# Side-chain swaps in a minibinder against a Thermoanaerobacterium 5' nucleotidase

The target is an NT5C-type 5' nucleotidase from Thermoanaerobacterium.

Target sequence: MINIMYFSGKVKDLRKFTNILTNVKGKLICCDIDNTLADVNTQLKKAGYDISKYPNPVLDQDFWTSYEALQMFIKAQKIKNTCKILDVLEELGADIFFATSRDIKLKQLTRKWIDKQGIWNFHEIYFTVSKHILEADVYVEDDPEQISKLLSLGKPVLIPSWQYNQGFDNENAIYFNI

Starting binder sequence: VEDRDYQFHFIRADTREEAEEAVEEIKEEAARAARRRRRRNEPRIGWTEYFTLGDNSFAIVIRPATEEEEEEQ

Backbone model:
Amino acid sequence: MINIMYFSGKVKDLRKFTNILTNVKGKLICCDIDNTLADVNTQLKKAGYDISKYPNPVLDQDFWTSYEALQMFIKAQKIKNTCKILDVLEELGADIFFATSRDIKLKQLTRKWIDKQGIWNFHEIYFTVSKHILEADVYVEDDPEQISKLLSLGKPVLIPSWQYNQGFDNENAIYFNI
Amino acid sequence: VEDRDYQFHFIRADTREEAEEAVEEIKEEAARAARRRRRRNEPRIGWTEYFTLGDNSFAIVIRPATEEEEEEQ
Repeated sequence: MINIMYFSGKVKDLRKFTNILTNVKGKLICCDIDNTLADVNTQLKKAGYDISKYPNPVLDQDFWTSYEALQMFIKAQKIKNTCKILDVLEELGADIFFATSRDIKLKQLTRKWIDKQGIWNFHEIYFTVSKHILEADVYVEDDPEQISKLLSLGKPVLIPSWQYNQGFDNENAIYFNI
Repeated sequence: VEDRDYQFHFIRADTREEAEEAVEEIKEEAARAARRRRRRNEPRIGWTEYFTLGDNSFAIVIRPATEEEEEEQ
């Protein structure tokens, strides 16, 4: 049986990406959920929110705990290219964990969503705003504030390309196309 | 150009022989496409790299040629 997975990225990130792949056996991967694994941005755009910049002050804590946001979490589809990259990493011997800054009250909804998307190749989901504390070897993250912190700690970060997270010029910042 | 895309194919097979056959078929198709493009005097738009990632895991990467690689042609 042959399994073929297809995804893309920018040429400037190719060598950084292949270096991760050749060194990932036995490593720990911490992957974010919102806008990294789950395409919440498409739901936001459909509802008329601006997703082009970070931060967006109307998307505050009250918004993310609202019924509107809850519906967006439920309706979001997985980001296929993130899932493919995670599958490649796991196949090459990495261990995958998810971390999210979602409110812990969303734990059951989040686990049901992951199950519904058919995402099985992971060890655990951590609900935390301090993702760097998990001490992973590689991170997958879209949030510019989190990316900046992880890069300052010398951690490799795989970044799903959104308009709002462009511009990190760092040997540890590795973009991939959504 | 550095901000153009590469295309990444990850290949995993039950046997090394199956994986190697798939890689060779992709290489042959890339070579045929390159010969067609050359015969038509069309610009080269892809450069194919192949490498082994694990026992039965391979990668095929298609990317634009660099300026240096184009000048060598």

All structures and binding outcomes here are computed predictions, untested by experiment.

## Design 1: A13M/D14M/E18V

What A13M/D14M/E18V does to predicted binding is weaken it. The binder's Asp14 and Glu18 hydrogen-bond to target Met1, and Ala13 rests against target Ile2. Val18 keeps a contact with Ile2, but the hydrogen bonds disappear and both methionines only graze the target. Losing this hold on the target's N-terminus is the likely cost. The starting binder remains the working design.

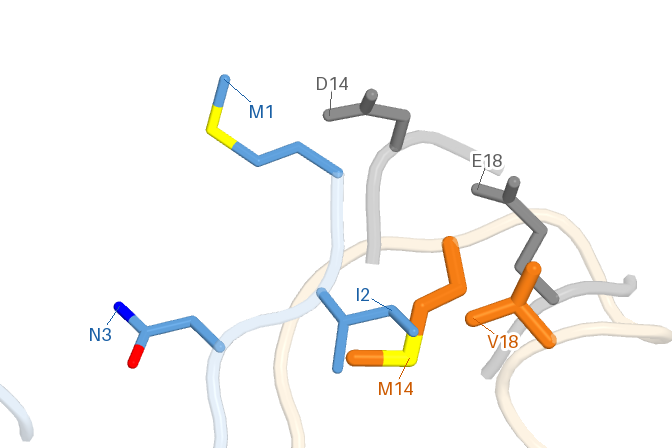
D14M and E18V beside target Met1, Ile2 and Asn3, with old side chains gray, new ones orange and target residues blue. In every panel, a dashed line is a polar contact in that particular model; some don't hold up in repeat predictions, and the text doesn't count them.

## Design 2: F8M

If F8M is introduced, binding is predicted to improve. Like the phenylalanine before it, Met8 in the binder's first strand pairs its backbone with target Phe7 and nestles against target Phe7, Phe17 and Leu21. Binder His9 also gains contact with target Ile4. A flexible methionine may fit this hydrophobic patch more comfortably than a rigid ring. F8M enters the working design.

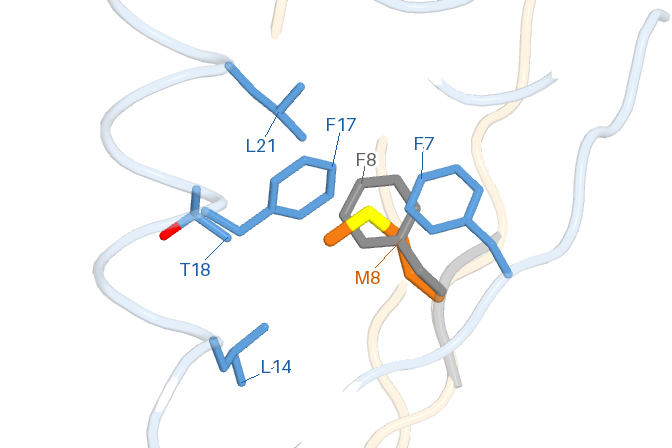
F8M among target Phe7, Leu14, Phe17 and Leu21.

## Design 3: D3N/H9A/L53R

If D3N/H9A/L53R is applied, predicted binding goes up. Binder Asn3 retains a backbone hydrogen bond to target Lys10, while Ala9 keeps contact with target Tyr6 but loses Ile4. Loop residue 53 leaves target Leu21 and Leu92 for Lys25, bringing two positive charges together. Elsewhere, binder Tyr50 replaces Phe51 against target Thr18, and Ser57 hydrogen-bonds to target Glu91. These mixed changes do not clearly explain the gain. All three swaps are carried forward.

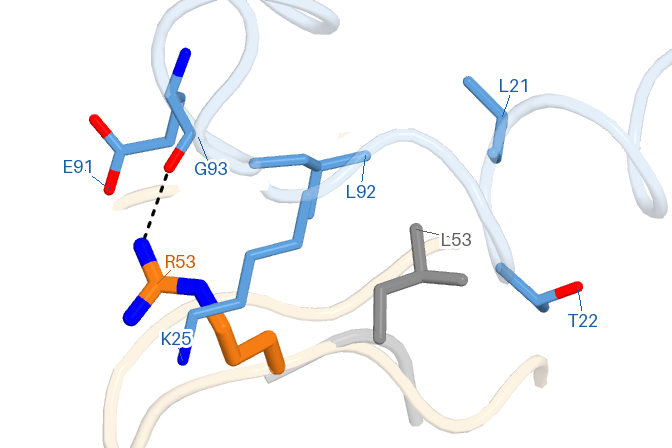
L53R near target Leu21, Lys25, Glu91 and Leu92.

## Design 4: R4D/A9F/A13V/R53L

The R4D/A9F/A13V/R53L variant is a weaker predicted binder than the working design. Binder Leu53 returns to target Leu21 and Leu92, Phe9 reaches target Ile4, and positions 4 and 13 keep their contacts. However, binder Glu2 and Asn3 lose their hydrogen bonds to target Lys12 and Lys10, which may outweigh the added hydrophobic contact. The swaps are dropped.

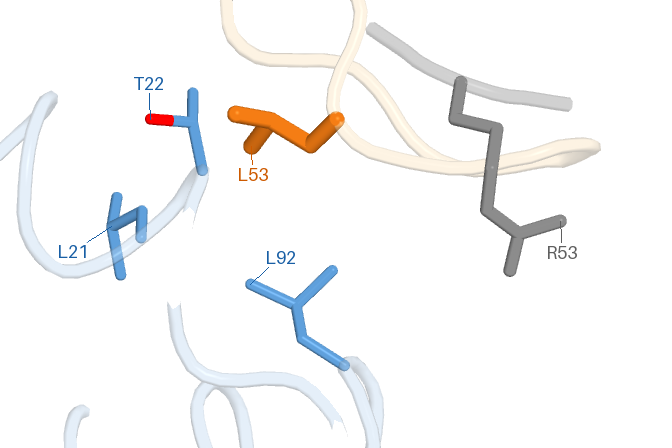
R53L near target Leu21, Thr22 and Leu92, with the old binder laid onto the new pose.

## Design 5: R35E/R39E/F58Y

The thing to know about R35E/R39E/F58Y is that it leaves the predicted interaction about the same. Binder positions 35 and 39 in the helix and 58 in the third strand make no lasting target contact before or after, which probably explains why two charge reversals matter so little. The working design is unchanged.

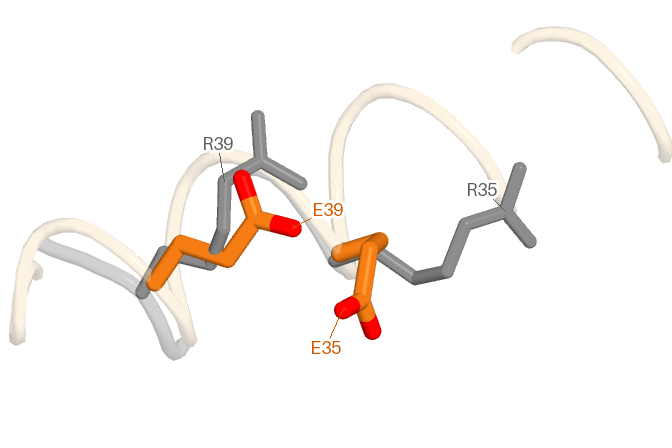
R35E and R39E, with no target residue close enough to draw.

## Design 6: R4Q/I26V/F51M/F58Y

What R4Q/I26V/F51M/F58Y does to modelled binding is strengthen it. Binder Gln4 preserves the backbone pairing with target Val11. In the helix, Ile26 lies against target Ile4, whereas Val26 only brushes Ile4 and Tyr6. Positions 51 and 58 stay off the target. Binder Ala22 loses contact with target Ile2, and Arg53 leaves target Lys25. Relief of that charge repulsion may help, but no single swap can be credited. All four join the working design.

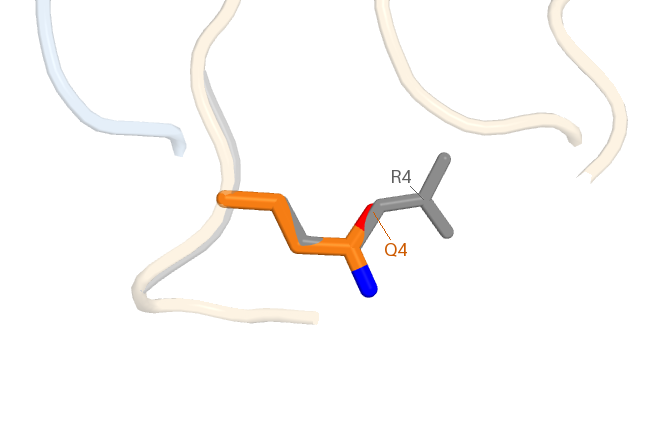
R4Q, with no target residue within drawing range.

## Design 7: I62L

If I62L is introduced, binding is expected to weaken. Neither side chain at this third-strand position holds a target contact, and binder Ala22 regains target Ile2, so the contacts do not explain the loss. Isoleucine's greater preference for strands is one possible reason. Ile62 stays.

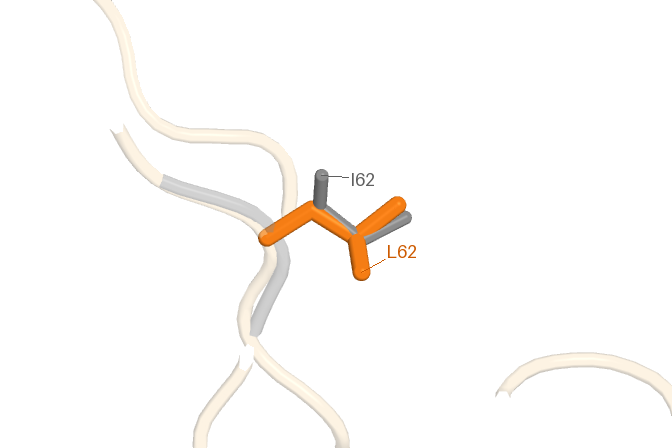
I62L, with no target residue near enough to show.

## Design 8: Y6S/R12T/E29Y

If Y6S/R12T/E29Y is applied, predicted binding goes down sharply. Binder Ser6 and Thr12 keep their backbone bonds to target Gly9 and Asn3. Gone, however, are the tyrosine's contacts with target Ser8, Gly9, Lys10 and Leu14, and the arginine's salt bridge to target Glu91. Helix position 29 loses a faint contact, and binder Phe10 parts from target Met5. Strand pairing apparently needs support from the side chains. None of the swaps is kept.

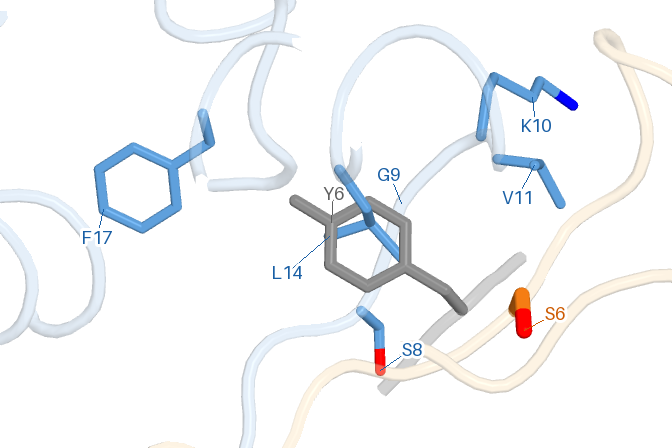
Y6S beside target Ser8, Gly9, Lys10 and Leu14.

## Design 9: V1I/M8I/A9I/R12S

The main point about V1I/M8I/A9I/R12S is that it greatly weakens the predicted interaction. The binder can no longer be placed reliably, so its new contacts are unknown. In the working design, Val1 only skims target Val11, Met8 occupies the hydrophobic patch, and Ala9 meets target Tyr6. Serine cannot replace Arg12's salt bridge, and branched isoleucines may fit the strand's surroundings poorly. The swaps are discarded.

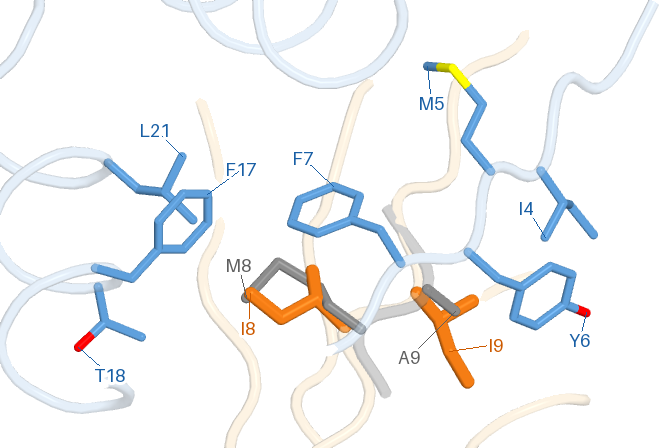
M8I and A9I near target Ile4, Tyr6, Phe7, Phe17 and Leu21.

## Design 10: D5N/F10K/E29I

The D5N/F10K/E29I variant is predicted to bind far more weakly than the working design, and no dependable arrangement of the complex emerges. Binder Phe10 normally sits against target Met5, Val88, Glu91 and Leu92, a largely hydrophobic site where lysine's charge would probably be costly. Asn5 lacks the charge for Asp5's salt bridge to target Lys10, while Glu29 has little contact to lose. The working design stands.

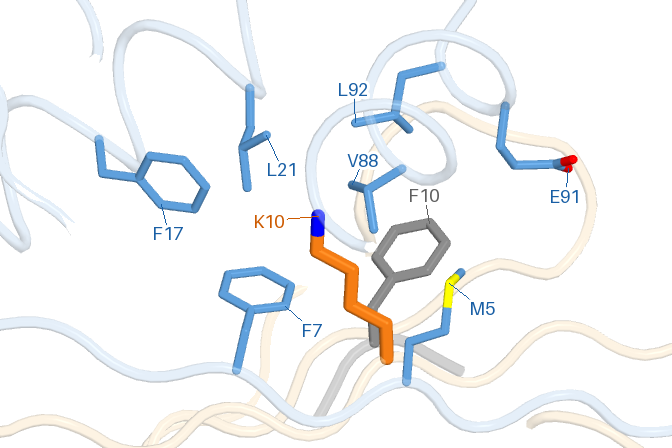
F10K laid onto the earlier design's pose, among target Met5, Phe7, Val88, Glu91 and Leu92.

## Design 11: D5E/E18Q/T52S/R53M

What D5E/E18Q/T52S/R53M does to computed binding is weaken it. Binder Glu5 keeps the bonds to target Lys10 and Asn177, Gln18 stays on target Ile2, and Met53 settles against target Leu21 and Thr22. Ser52, however, loses threonine's contact with target Leu92, and binder Met51 replaces Tyr50 at target Thr18. These losses may outweigh the gains, though the cause is not isolated. The swaps are set aside.

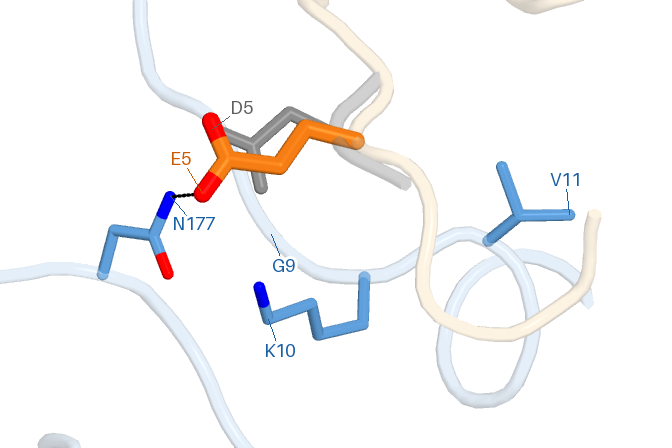
D5E beside target Gly9, Lys10, Val11 and Asn177.

## Design 12: I45D

If I45D is introduced, predicted binding weakens. Position 45 in the binder's second strand has no persistent target contact in either form. Binder Glu2 gains a backbone bond to target Val11, which does not account for the decline. Aspartate, a poor strand former, may unsettle the binder's own sheet. Ile45 is retained.

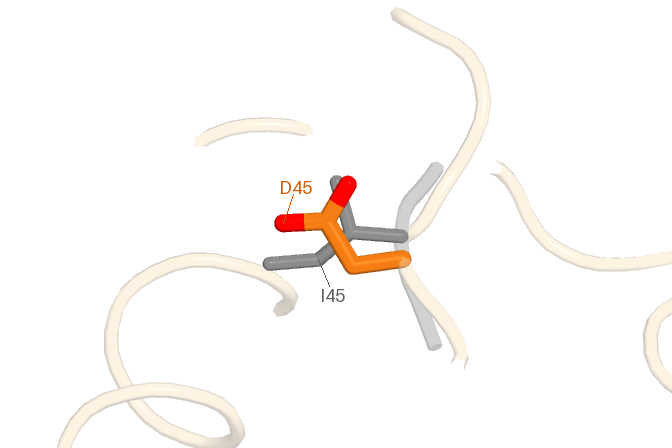
I45D, with no target residue close enough to appear.

## Design 13: N3A/Q4Y/Y6N/M8F

If N3A/Q4Y/Y6N/M8F is applied, modelled binding falls steeply, and the binder's placement becomes uncertain. In the working design, Asn3 and Gln4 use their backbones to hold target Lys10 and Val11, while Tyr6 lays its ring across target Ser8 to Lys10. Removing that ring is a plausible cause. M8F also undoes an earlier gain, although the starting binder docks with Phe8. Nothing is carried forward.

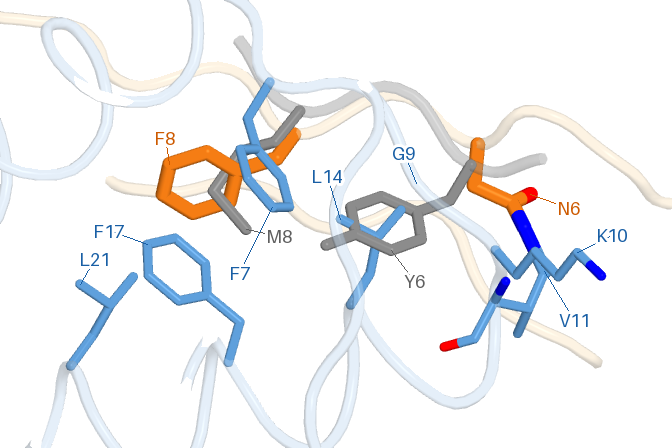
M8F and Y6N near target Phe7, Gly9, Lys10, Leu14 and Phe17.

## Design 14: G46I

The G46I variant is a weaker predicted binder than the working design. This second-strand position stays out of steady contact with the target, but binder Tyr50 loses target Thr18 while Ala22 gains target Ile2. Replacing glycine with a bulky residue may distort the strand that carries Tyr50. Gly46 stays.

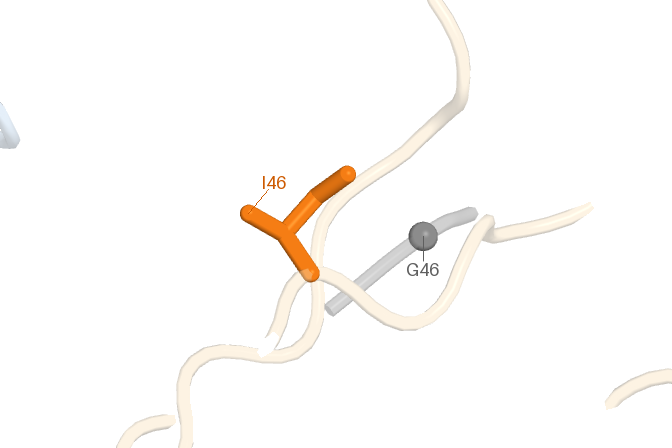
G46I, with the old binder laid onto the new pose and no target residue near enough to draw.

## Design 15: E2D/Y6L/A9L/R53Q

The thing to know about E2D/Y6L/A9L/R53Q is that it severely weakens the predicted interaction, leaving no trustworthy model of the complex. Beforehand, binder Glu2 holds target Lys12, Ala9 touches target Tyr6, and Arg53 only grazes target Thr22 and Leu92. Leucine may be unable to reproduce the broad, flat contact of the binder's Tyr6, though the other swaps could contribute. All four are dropped.

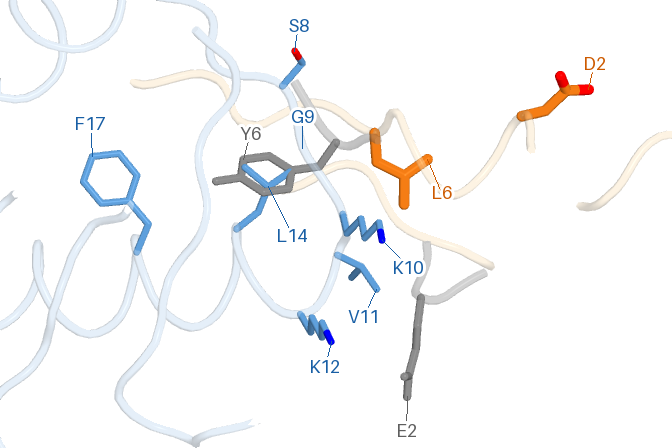
Y6L and E2D near target Ser8, Gly9, Lys10, Lys12 and Leu14.

## Design 16: Q7D/M8W/I11H

What Q7D/M8W/I11H does to predicted binding is weaken it drastically, and the new contacts cannot be assigned. Binder Gln7 and Ile11 ordinarily lie against target Tyr6 and Ile4, surfaces that may suit a charged aspartate and a polar histidine poorly. Tryptophan may also be too large for the patch that Met8 occupies. The working design is unchanged.

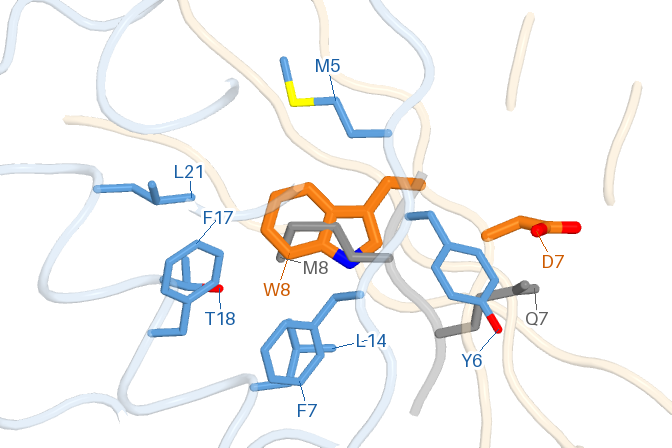
M8W and Q7D near target Tyr6, Phe7, Phe17 and Leu21.

## Design 17: D5S/A9I/S57Y

If D5S/A9I/S57Y is introduced, binding is predicted to weaken greatly. Binder Ser5 loses aspartate's links to target Lys10 and Asn177, Ile9 still meets target Tyr6, and Tyr57 gives up a light touch on target Leu92. The binder shifts, gaining some contacts while its Glu2 and Asn3 release target Lys12 and Lys10. Asp5 may therefore help anchor the binder's N-terminal loop. The swaps are not kept.

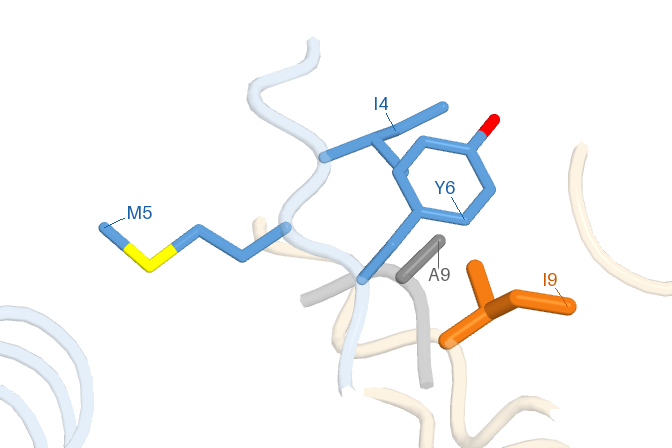
A9I beside target Ile4, Met5 and Tyr6.

## Final design: D3N/R4Q/F8M/H9A/I26V/F51M/L53R/F58Y

Design 6, which includes the swaps from designs 2 and 3, is the best overall. Its interface is modelled with confidence, and its predicted binding is far better than the starting binder's.

Final sequence: VENQDYQMAFIRADTREEAEEAVEEVKEEAARAARRRRRRNEPRIGWTEYMTRGDNSYAIVIRPATEEEEEEQ

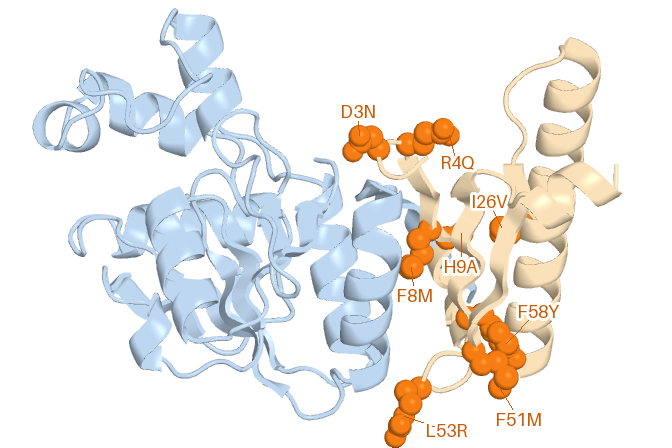
The final complex, with the target pale blue, the binder pale orange and side chains that differ from the start as orange spheres.

## What the target wants from a binder

The predictions favor a binder strand and flanking loops that pair, backbone to backbone, along the target from Met1 to Lys12. On the binder, they favor an aromatic Tyr6 across target Ser8 to Lys10, a flexible hydrophobic Met8 against target Phe7, Phe17 and Leu21, and a large nonpolar Phe10 against target Met5, Val88 and Leu92. Charged residues flank these: acidic Asp5 for target Lys10, basic Arg12 for target Glu91, and Asp14 to hydrogen-bond with target Met1. A small Ala9 suffices, and a hydrophobic Ile11 covers target Ile4. Of these preferences, only Met8 rests on a single swap; the others are inferred from combined swaps and contacts.

The predictions disfavor designs that remove the binder's Tyr6 ring, put charge at position 10 or give up either salt bridge. They also disfavor I45D, G46I and I62L, which lack steady target contact, suggesting that the sheet supporting the interface needs preserving too.